Target, a death-on-curing family protein from Paucilactobacillus: MNNIIYLTADIVIAINHQIVEINGVPKQKASIKDSKALESLIALPKQTSFGQELYPSMSAKAAIIFIKIIKKHVFADANKRTAVISLLWFLRKNNYNLNVNQKQLADYTLLIAKTDDNQLNYNNIIRWIDERISKTV

Starting minibinder, 72 residues: QMSSKELKEEIEKLIEEAEEIIENGEDEKKFIPYVQELFVVLIDYALDKNANWSLVKRAFNVAIAELDDIVD

The predicted pose of the binder on its target:
Amino acid sequence: MNNIIYLTADIVIAINHQIVEINGVPKQKASIKDSKALESLIALPKQTSFGQELYPSMSAKAAIIFIKIIKKHVFADANKRTAVISLLWFLRKNNYNLNVNQKQLADYTLLIAKTDDNQLNYNNIIRWIDERISKTV
Amino acid sequence: QMSSKELKEEIEKLIEEAEEIIENGEDEKKFIPYVQELFVVLIDYALDKNANWSLVKRAFNVAIAELDDIVD
């Protein structure tokens, strides 16, 4: 997994800002509710414990970012759509296609959003992504 | 690394392809790969200090139009 291109806070903020601006939501400067939480979640894909990555696979890295953007509500608006676009960006920047249609992606995003944090099965979400990605190179 | 001009041209091409997919009603697995590519190019372009923001807004609108069912 060397040479992975990761999301940065600036990229995620730019994504959220464009979604909010397209929808015509006023008060653009109030889009971030918790900038510290954003910096923390952006660091998660690289997190290690006892010298080993907690999220070693591409699908695991993608999953943790996707879940945390949905659940942590770091933005005032459009957290789910920000999560979807961030997921798509991360996978494609690293040469993976996500092989789903829009309904599958939307339904799964809503399922994660509606599931209580203590009921989320991270391994199932990682597998869902892993089964649906393919490397383009 | 693509130049600002190259990014602009690629965005315009990807917008046209995405609009054709939407117009023709093709909702197979082809649309998400196009949206992925568009977002990569678009985000790189949007972070460029010389970005054409009118194009950025149009590209985002095309790309997320089919994701409107996702409600925060």

The site spanned a hydrophobic helical face of the target (Ile15, Ile22, Ile85, Leu88, Trp89), a strand and loop from Tyr96 to Asn101, and two basic patches, Lys80/Arg81 and Arg92/Lys93. The binder met it with its second and third helices and its C-terminal tail. All structures and binding changes here were computed, with nothing measured at the bench.

## Design 1: Phe39Tyr and Glu66Arg

Modeling suggested that, upon Phe39Tyr and Glu66Arg, the binder lost affinity. Phe39 had rested on target Ile85 and Leu88, and Glu66 on target Gln102. A hydroxyl might suit that hydrophobic patch poorly, but no reliable pose emerged to separate its effect from the charge reversal.

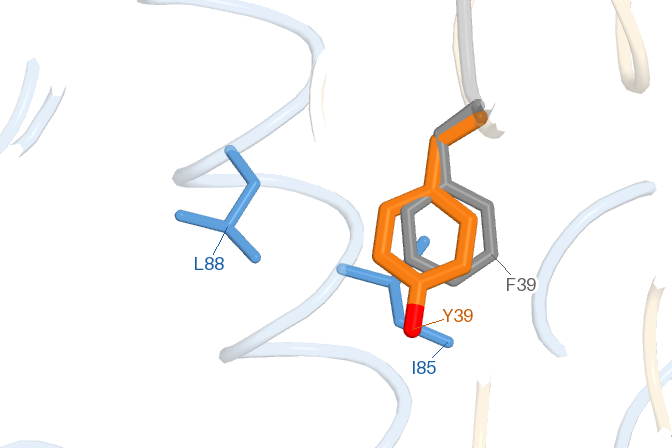
Phe39Tyr beside target Ile85 and Leu88, with the old side chain gray, the new one orange and target residues blue. The close-ups each come from a single predicted structure, whose polar contacts are dashed; the text goes by what most predictions agree on, which may be fewer bonds.

## Design 2: Lys57Tyr, Phe60Met and Leu67Met

The binder with Lys57Tyr, Phe60Met and Leu67Met should bind less avidly than the baseline. Phe60 had covered target Gln18 and Ile22, while the other two only grazed the target. The new placement was too uncertain to implicate any one substitution.

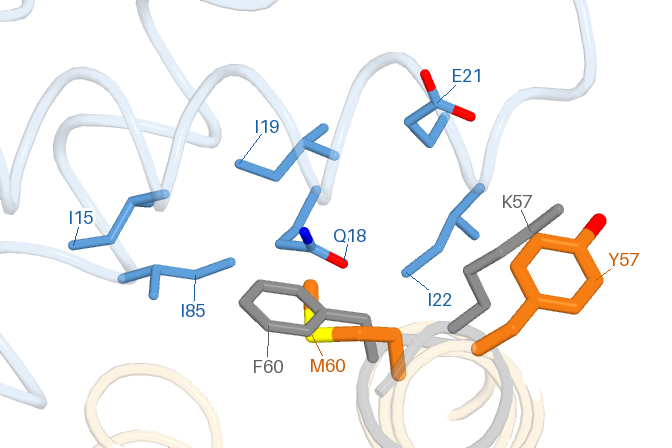
Phe60Met and Lys57Tyr near target Gln18, Glu21 and Ile22.

## Design 3: Ile32Lys, Lys57Arg and Asp69Gly

Ile32Lys, Lys57Arg and Asp69Gly were evaluated together, and the prediction was unfavorable. Ile32 had nestled against target Leu98, Val100, Asn101 and Gln102, whereas Lys57 and Asp69 were peripheral. Partly burying a charge at 32 was a plausible cost, though the model gave no dependable pose.

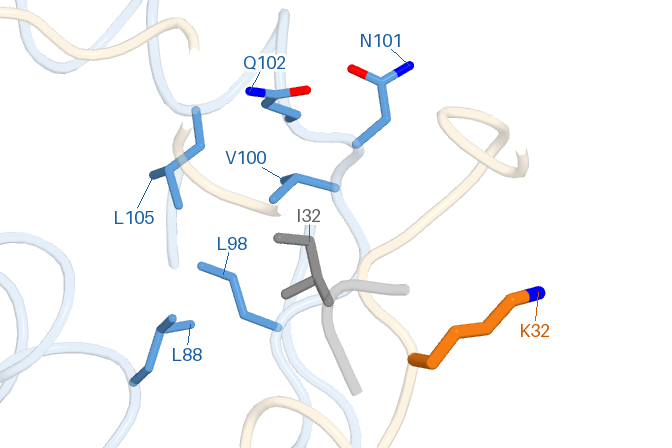
Ile32Lys among target Leu98, Val100, Asn101 and Gln102.

## Design 4: Pro33Asn and Ile64Trp

With Pro33Asn and Ile64Trp, modeling suggested a gain in affinity. Asn33 packed on target Asn97, which proline had only brushed, and may also have regularized the second helix. Trp64 gave up isoleucine's contacts with target Ile22 and Ile85 and merely grazed Arg81, so its contacts offered no explanation. The pair became the baseline.

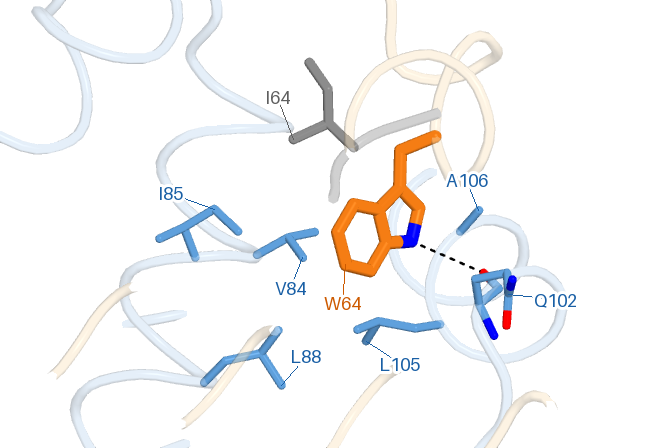
Ile64Trp near target Val84, Ile85 and Leu88, with the old binder laid onto the new pose.

## Design 5: Ile32Leu, Phe39Asn and Lys57Ser

A binder carrying Ile32Leu, Phe39Asn and Lys57Ser should bind less tightly than the baseline. Ile32 had lain against the target's Val100 loop and Phe39 against its Ile85, with Lys57 at the margin. Reshaping one hydrophobic contact and making another polar may have loosened the second helix, but no pose was trustworthy.

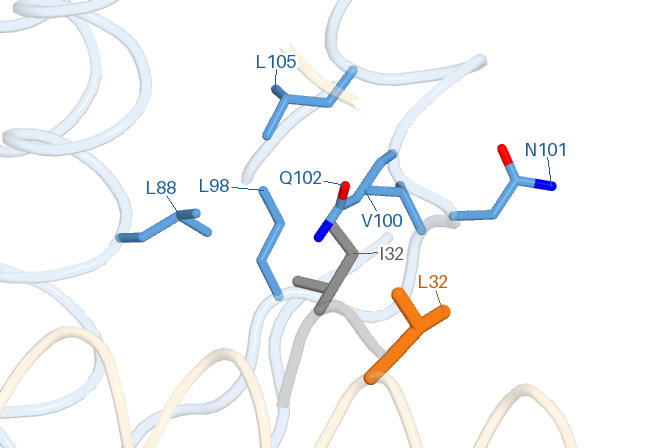
Ile32Leu beside target Leu98, Val100 and Gln102.

## Design 6: Leu67Met

Leu67Met was evaluated alone, and the computed verdict was favorable. Leucine had just reached target Val84, whereas the longer, flexible methionine packed on Gln102. Elsewhere, binder Phe39, Trp53 and Trp64 picked up target Leu88, Glu21 and Ile85, respectively, so the benefit may have come from a general resettling. Met67 was kept.

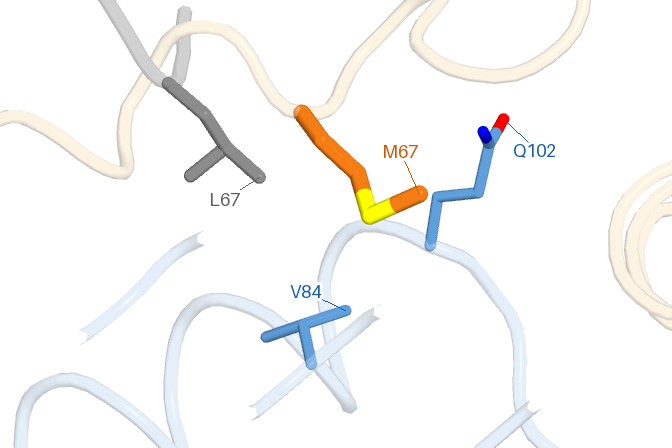
Leu67Met with target Val84 and Gln102, the old binder superposed on the new pose.

## Design 7: Ala46Leu, Asp69Leu and Val71Pro

Modeling suggested that Ala46Leu, Asp69Leu and Val71Pro cost a great deal of affinity. Ala46 had sat against target Gln18, Asp69 had skimmed Lys103 and Leu110, and the Val71 backbone had hydrogen-bonded to Lys80. Leucine might have crowded position 46, but without a credible pose that remained a guess.

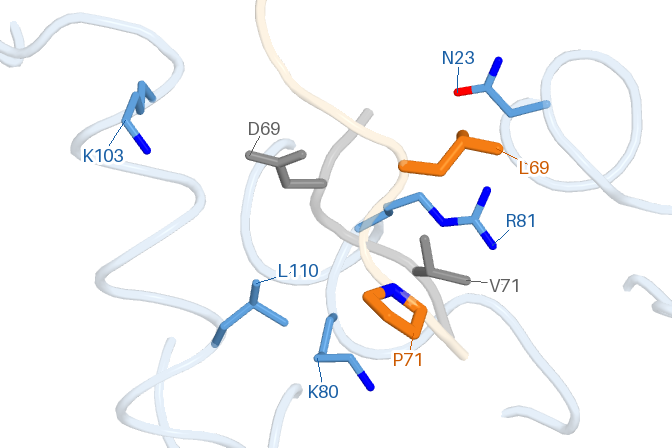
Val71Pro and Asp69Leu near target Lys80, Arg81, Lys103 and Leu110.

## Design 8: Ile32Gln and Val71Pro

The binder with Ile32Gln and Val71Pro should bind less avidly than the baseline. Gln32 scarcely reached target Val100, on which isoleucine had packed, and nearby binder Gln36 lost its hydrogen bond to the target's Tyr96 backbone. Pro71 traded valine's backbone bond for packing on target Lys80 and Leu110. Either change could have contributed.

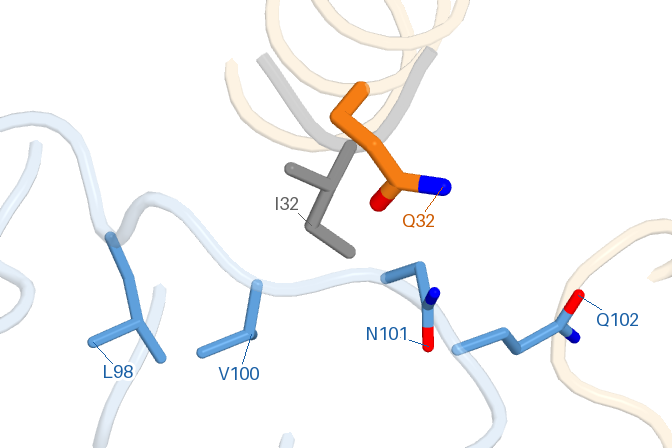
Ile32Gln facing target Leu98, Val100, Asn101 and Gln102.

## Design 9: Glu66Gln and Val71Pro

For Glu66Gln with Val71Pro, the prediction was strongly unfavorable. Position 66 went from packing on target Gln102 to bonding with it through the backbone, while Pro71 touched target Leu110 and lost the bond to Lys80. Contacts shifted along both helices, with gains as well as losses, and did not explain so large a drop.

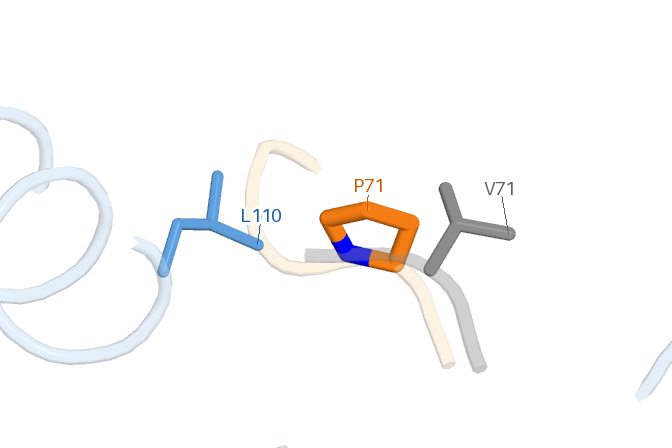
Val71Pro next to target Leu110.

## Design 10: Asn61Phe and Glu66Asp

Upon Asn61Phe and Glu66Asp, modeled affinity fell sharply. Little changed locally: position 61 still grazed target Ile22, and 66 still lay on Gln102. Farther away, binder Asn33 left target Asn97, and binder Gln36 lost Arg92 and its bond to Tyr96. That weakened grip on the strand may have mattered, although its cause was unclear.

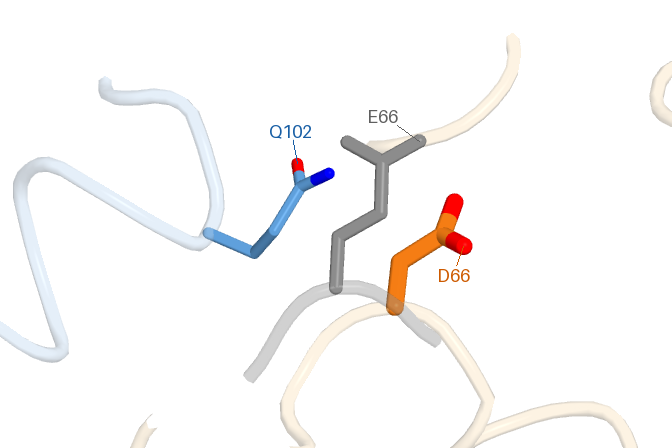
Glu66Asp against target Gln102.

## Design 11: Glu28Met, Phe60Val and Asp69Leu

The binder with Glu28Met, Phe60Val and Asp69Leu should bind more avidly than the baseline. Met28 exchanged glutamate's hydrogen bond to target Asn101 for packing on Gln102, and binder Lys29 and Ile32 closed onto Asn101. Val60 covered target Gln18 and Ile22, a smaller footprint than phenylalanine's, while Leu69 lay lightly by Ala106 and Leu110. Nonpolar side chains may have suited these edges better than acids. All three were carried forward, their separate shares unknown.

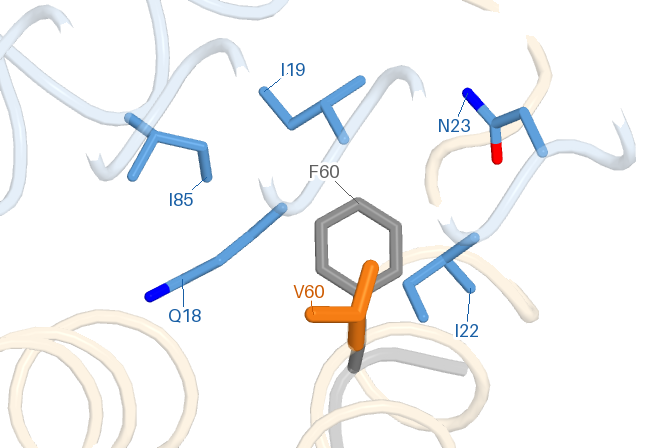
Phe60Val near target Gln18, Ile19, Ile22, Asn23 and Ile85.

## Design 12: Val71Asn

Val71Asn was evaluated by itself, and the computed effect was unfavorable. Asparagine lost the backbone bond to target Lys80 and made only glancing contact there and at Arg81. Neighboring binder Ile70 came off target Val84 and Ala106, suggesting a less well seated tail.

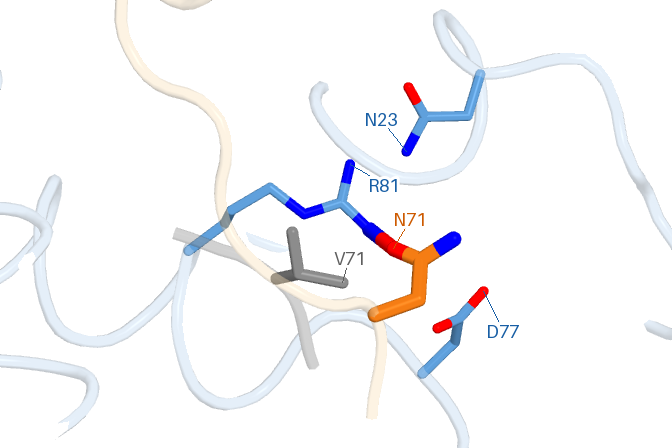
Val71Asn near target Asn23, Asp77 and Arg81, with the old binder overlaid on the new pose.

## Design 13: Gln36Glu and Leu42Ala

Modeling suggested that, upon Gln36Glu and Leu42Ala, the binder lost much of its affinity, and no convincing pose remained. Gln36 had hydrogen-bonded to the backbone of target Leu88, Tyr96 and Leu98. Its amide can both donate and accept, whereas glutamate's carboxylate only accepts, which probably broke that network. Trimming Leu42, which had packed on target Gln18, may have added to the loss.

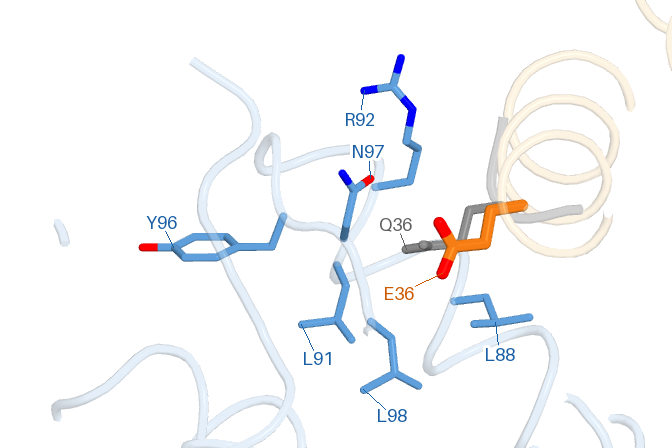
Gln36Glu among target Leu88, Arg92, Tyr96 and Leu98.

## Design 14: Phe39Gln and Val71Thr

A binder with Phe39Gln and Val71Thr should bind far less avidly than the baseline. Gln39 still touched target Ile85, and Thr71 kept the backbone bond to Lys80, but the start of the second helix shifted along the target's Val100 loop. A polar amide on a hydrophobic patch was a likely liability, though it was not tested alone.

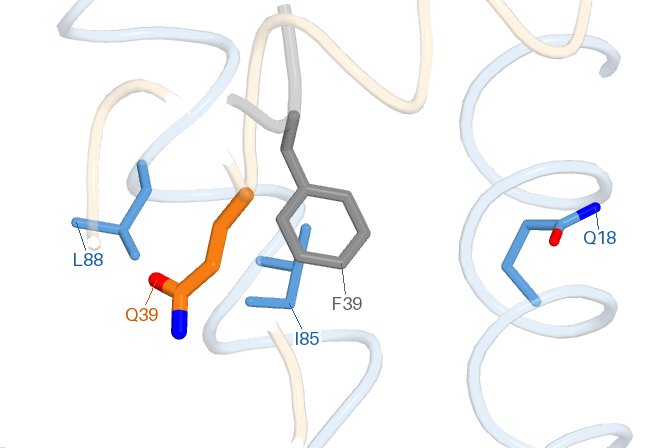
Phe39Gln near target Gln18, Ile85 and Leu88.

## Design 15: Met67Leu

The reversion Met67Leu was evaluated, and the prediction was favorable. In this baseline methionine had only skimmed target Val84, Gln102 and Leu105. Leucine packed on Gln102, as did binder Glu66. Since the opposite swap had helped earlier, the preference apparently depended on the surrounding residues. Leu67 entered the baseline.

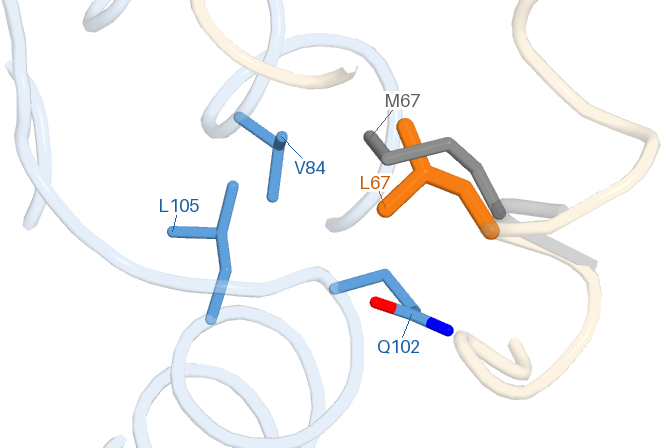
Met67Leu beside target Val84, Gln102 and Leu105.

## Design 16: Ile32Gln

Modeling suggested a large loss of affinity upon Ile32Gln. Isoleucine had packed on target Val100, Asn101 and Gln102, and with glutamine the binder could not be placed reliably. This lone substitution argued that the loop needed a branched hydrophobic partner, consistent with the earlier designs that altered position 32.

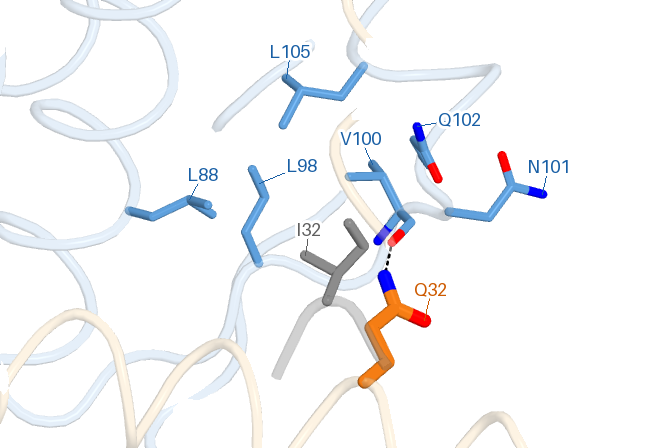
Ile32Gln by target Leu98, Val100, Asn101 and Gln102.

## Design 17: Val60Phe and Asp72His

The binder with Val60Phe and Asp72His should bind less well than the baseline. Phe60 added target Ile22 and Ile85 to valine's contact with Gln18, although binder Leu42 and Val56 left Gln18. Asp72 had bonded to the backbone of target Asn79 and Lys80 and formed a salt bridge with Arg81; histidine made no lasting contact. Losing an acid at that basic patch seemed the likelier cause.

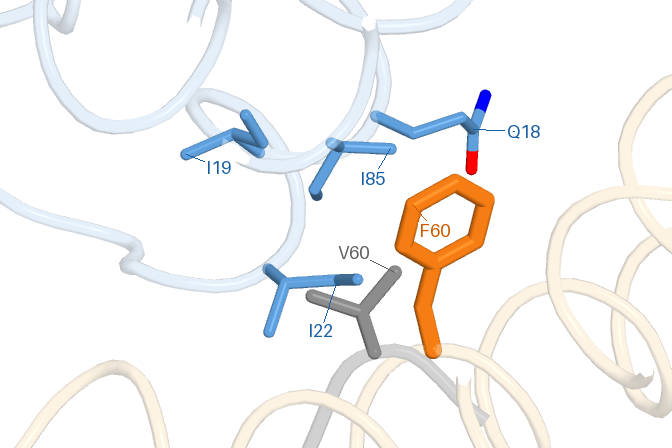
Val60Phe near target Gln18, Ile19, Ile22 and Ile85.

## Design 18: Leu67Met and Val71Pro

Leu67Met and Val71Pro were evaluated together, and the prediction was favorable. Met67 swapped leucine's packing on target Gln102 for light contact across Val84, Ile85, Leu88, Gln102 and Leu105. Pro71 packed on target Lys80 in place of valine's backbone bond, and the binder's Asp68 backbone gained a bond to target Arg81. Proline may have stiffened the tail usefully here, though it had accompanied losses with other partners. Both were kept.

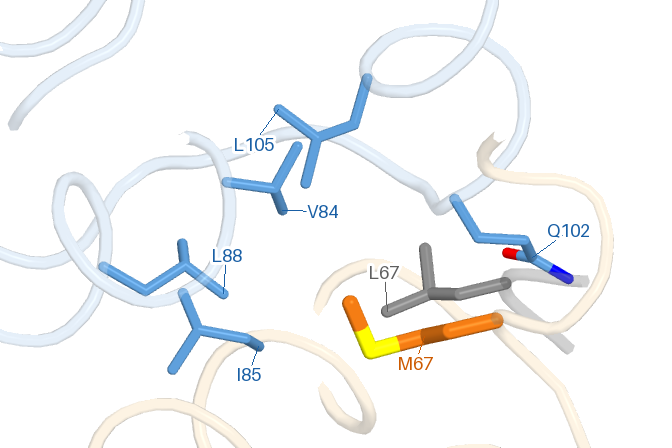
Leu67Met among target Val84, Ile85, Leu88, Gln102 and Leu105.

## The final design

Design 18 was the best overall, with a confidently modeled interface and far better predicted binding than the start. It carried Glu28Met, Pro33Asn, Phe60Val, Ile64Trp, Leu67Met, Asp69Leu and Val71Pro.

Final sequence: QMSSKELKEEIEKLIEEAEEIIENGEDMKKFINYVQELFVVLIDYALDKNANWSLVKRAVNVAWAEMDLIPD

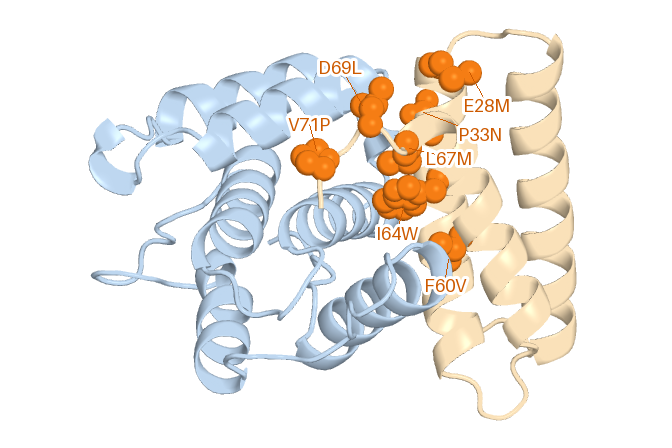
The final complex, target pale blue and binder pale orange, with side chains that differ from the start as orange spheres.

## What the target wants

On the binder's second helix, the predictions favor isoleucine at 32 against the target's Val100 loop, a glutamine amide at 36 for the target backbone, and phenylalanine at 39 over target Ile85. Binder Val40 and Ile43 covered target Trp89, while Glu37 and Asp44 paired with target Arg92 and Lys93, though none of these four was varied.

On the third helix, they favor hydrophobic cover from Val60 on target Ile22 and Trp64 on target Ile19 and Ile85, with methionine or leucine at 67 according to context. In the tail, they favor Leu69 and Ile70 near target Ala106, valine or a context-dependent proline at 71, and an acid at 72 for the Lys80/Arg81 patch.

The clearest things to avoid are glutamine at 32 and asparagine at 71, each predicted to weaken binding on its own. Polar residues at 39, a carboxylate at 36, replacing Glu66 and losing the acid at 72 also look risky, although that evidence came only from combined substitutions.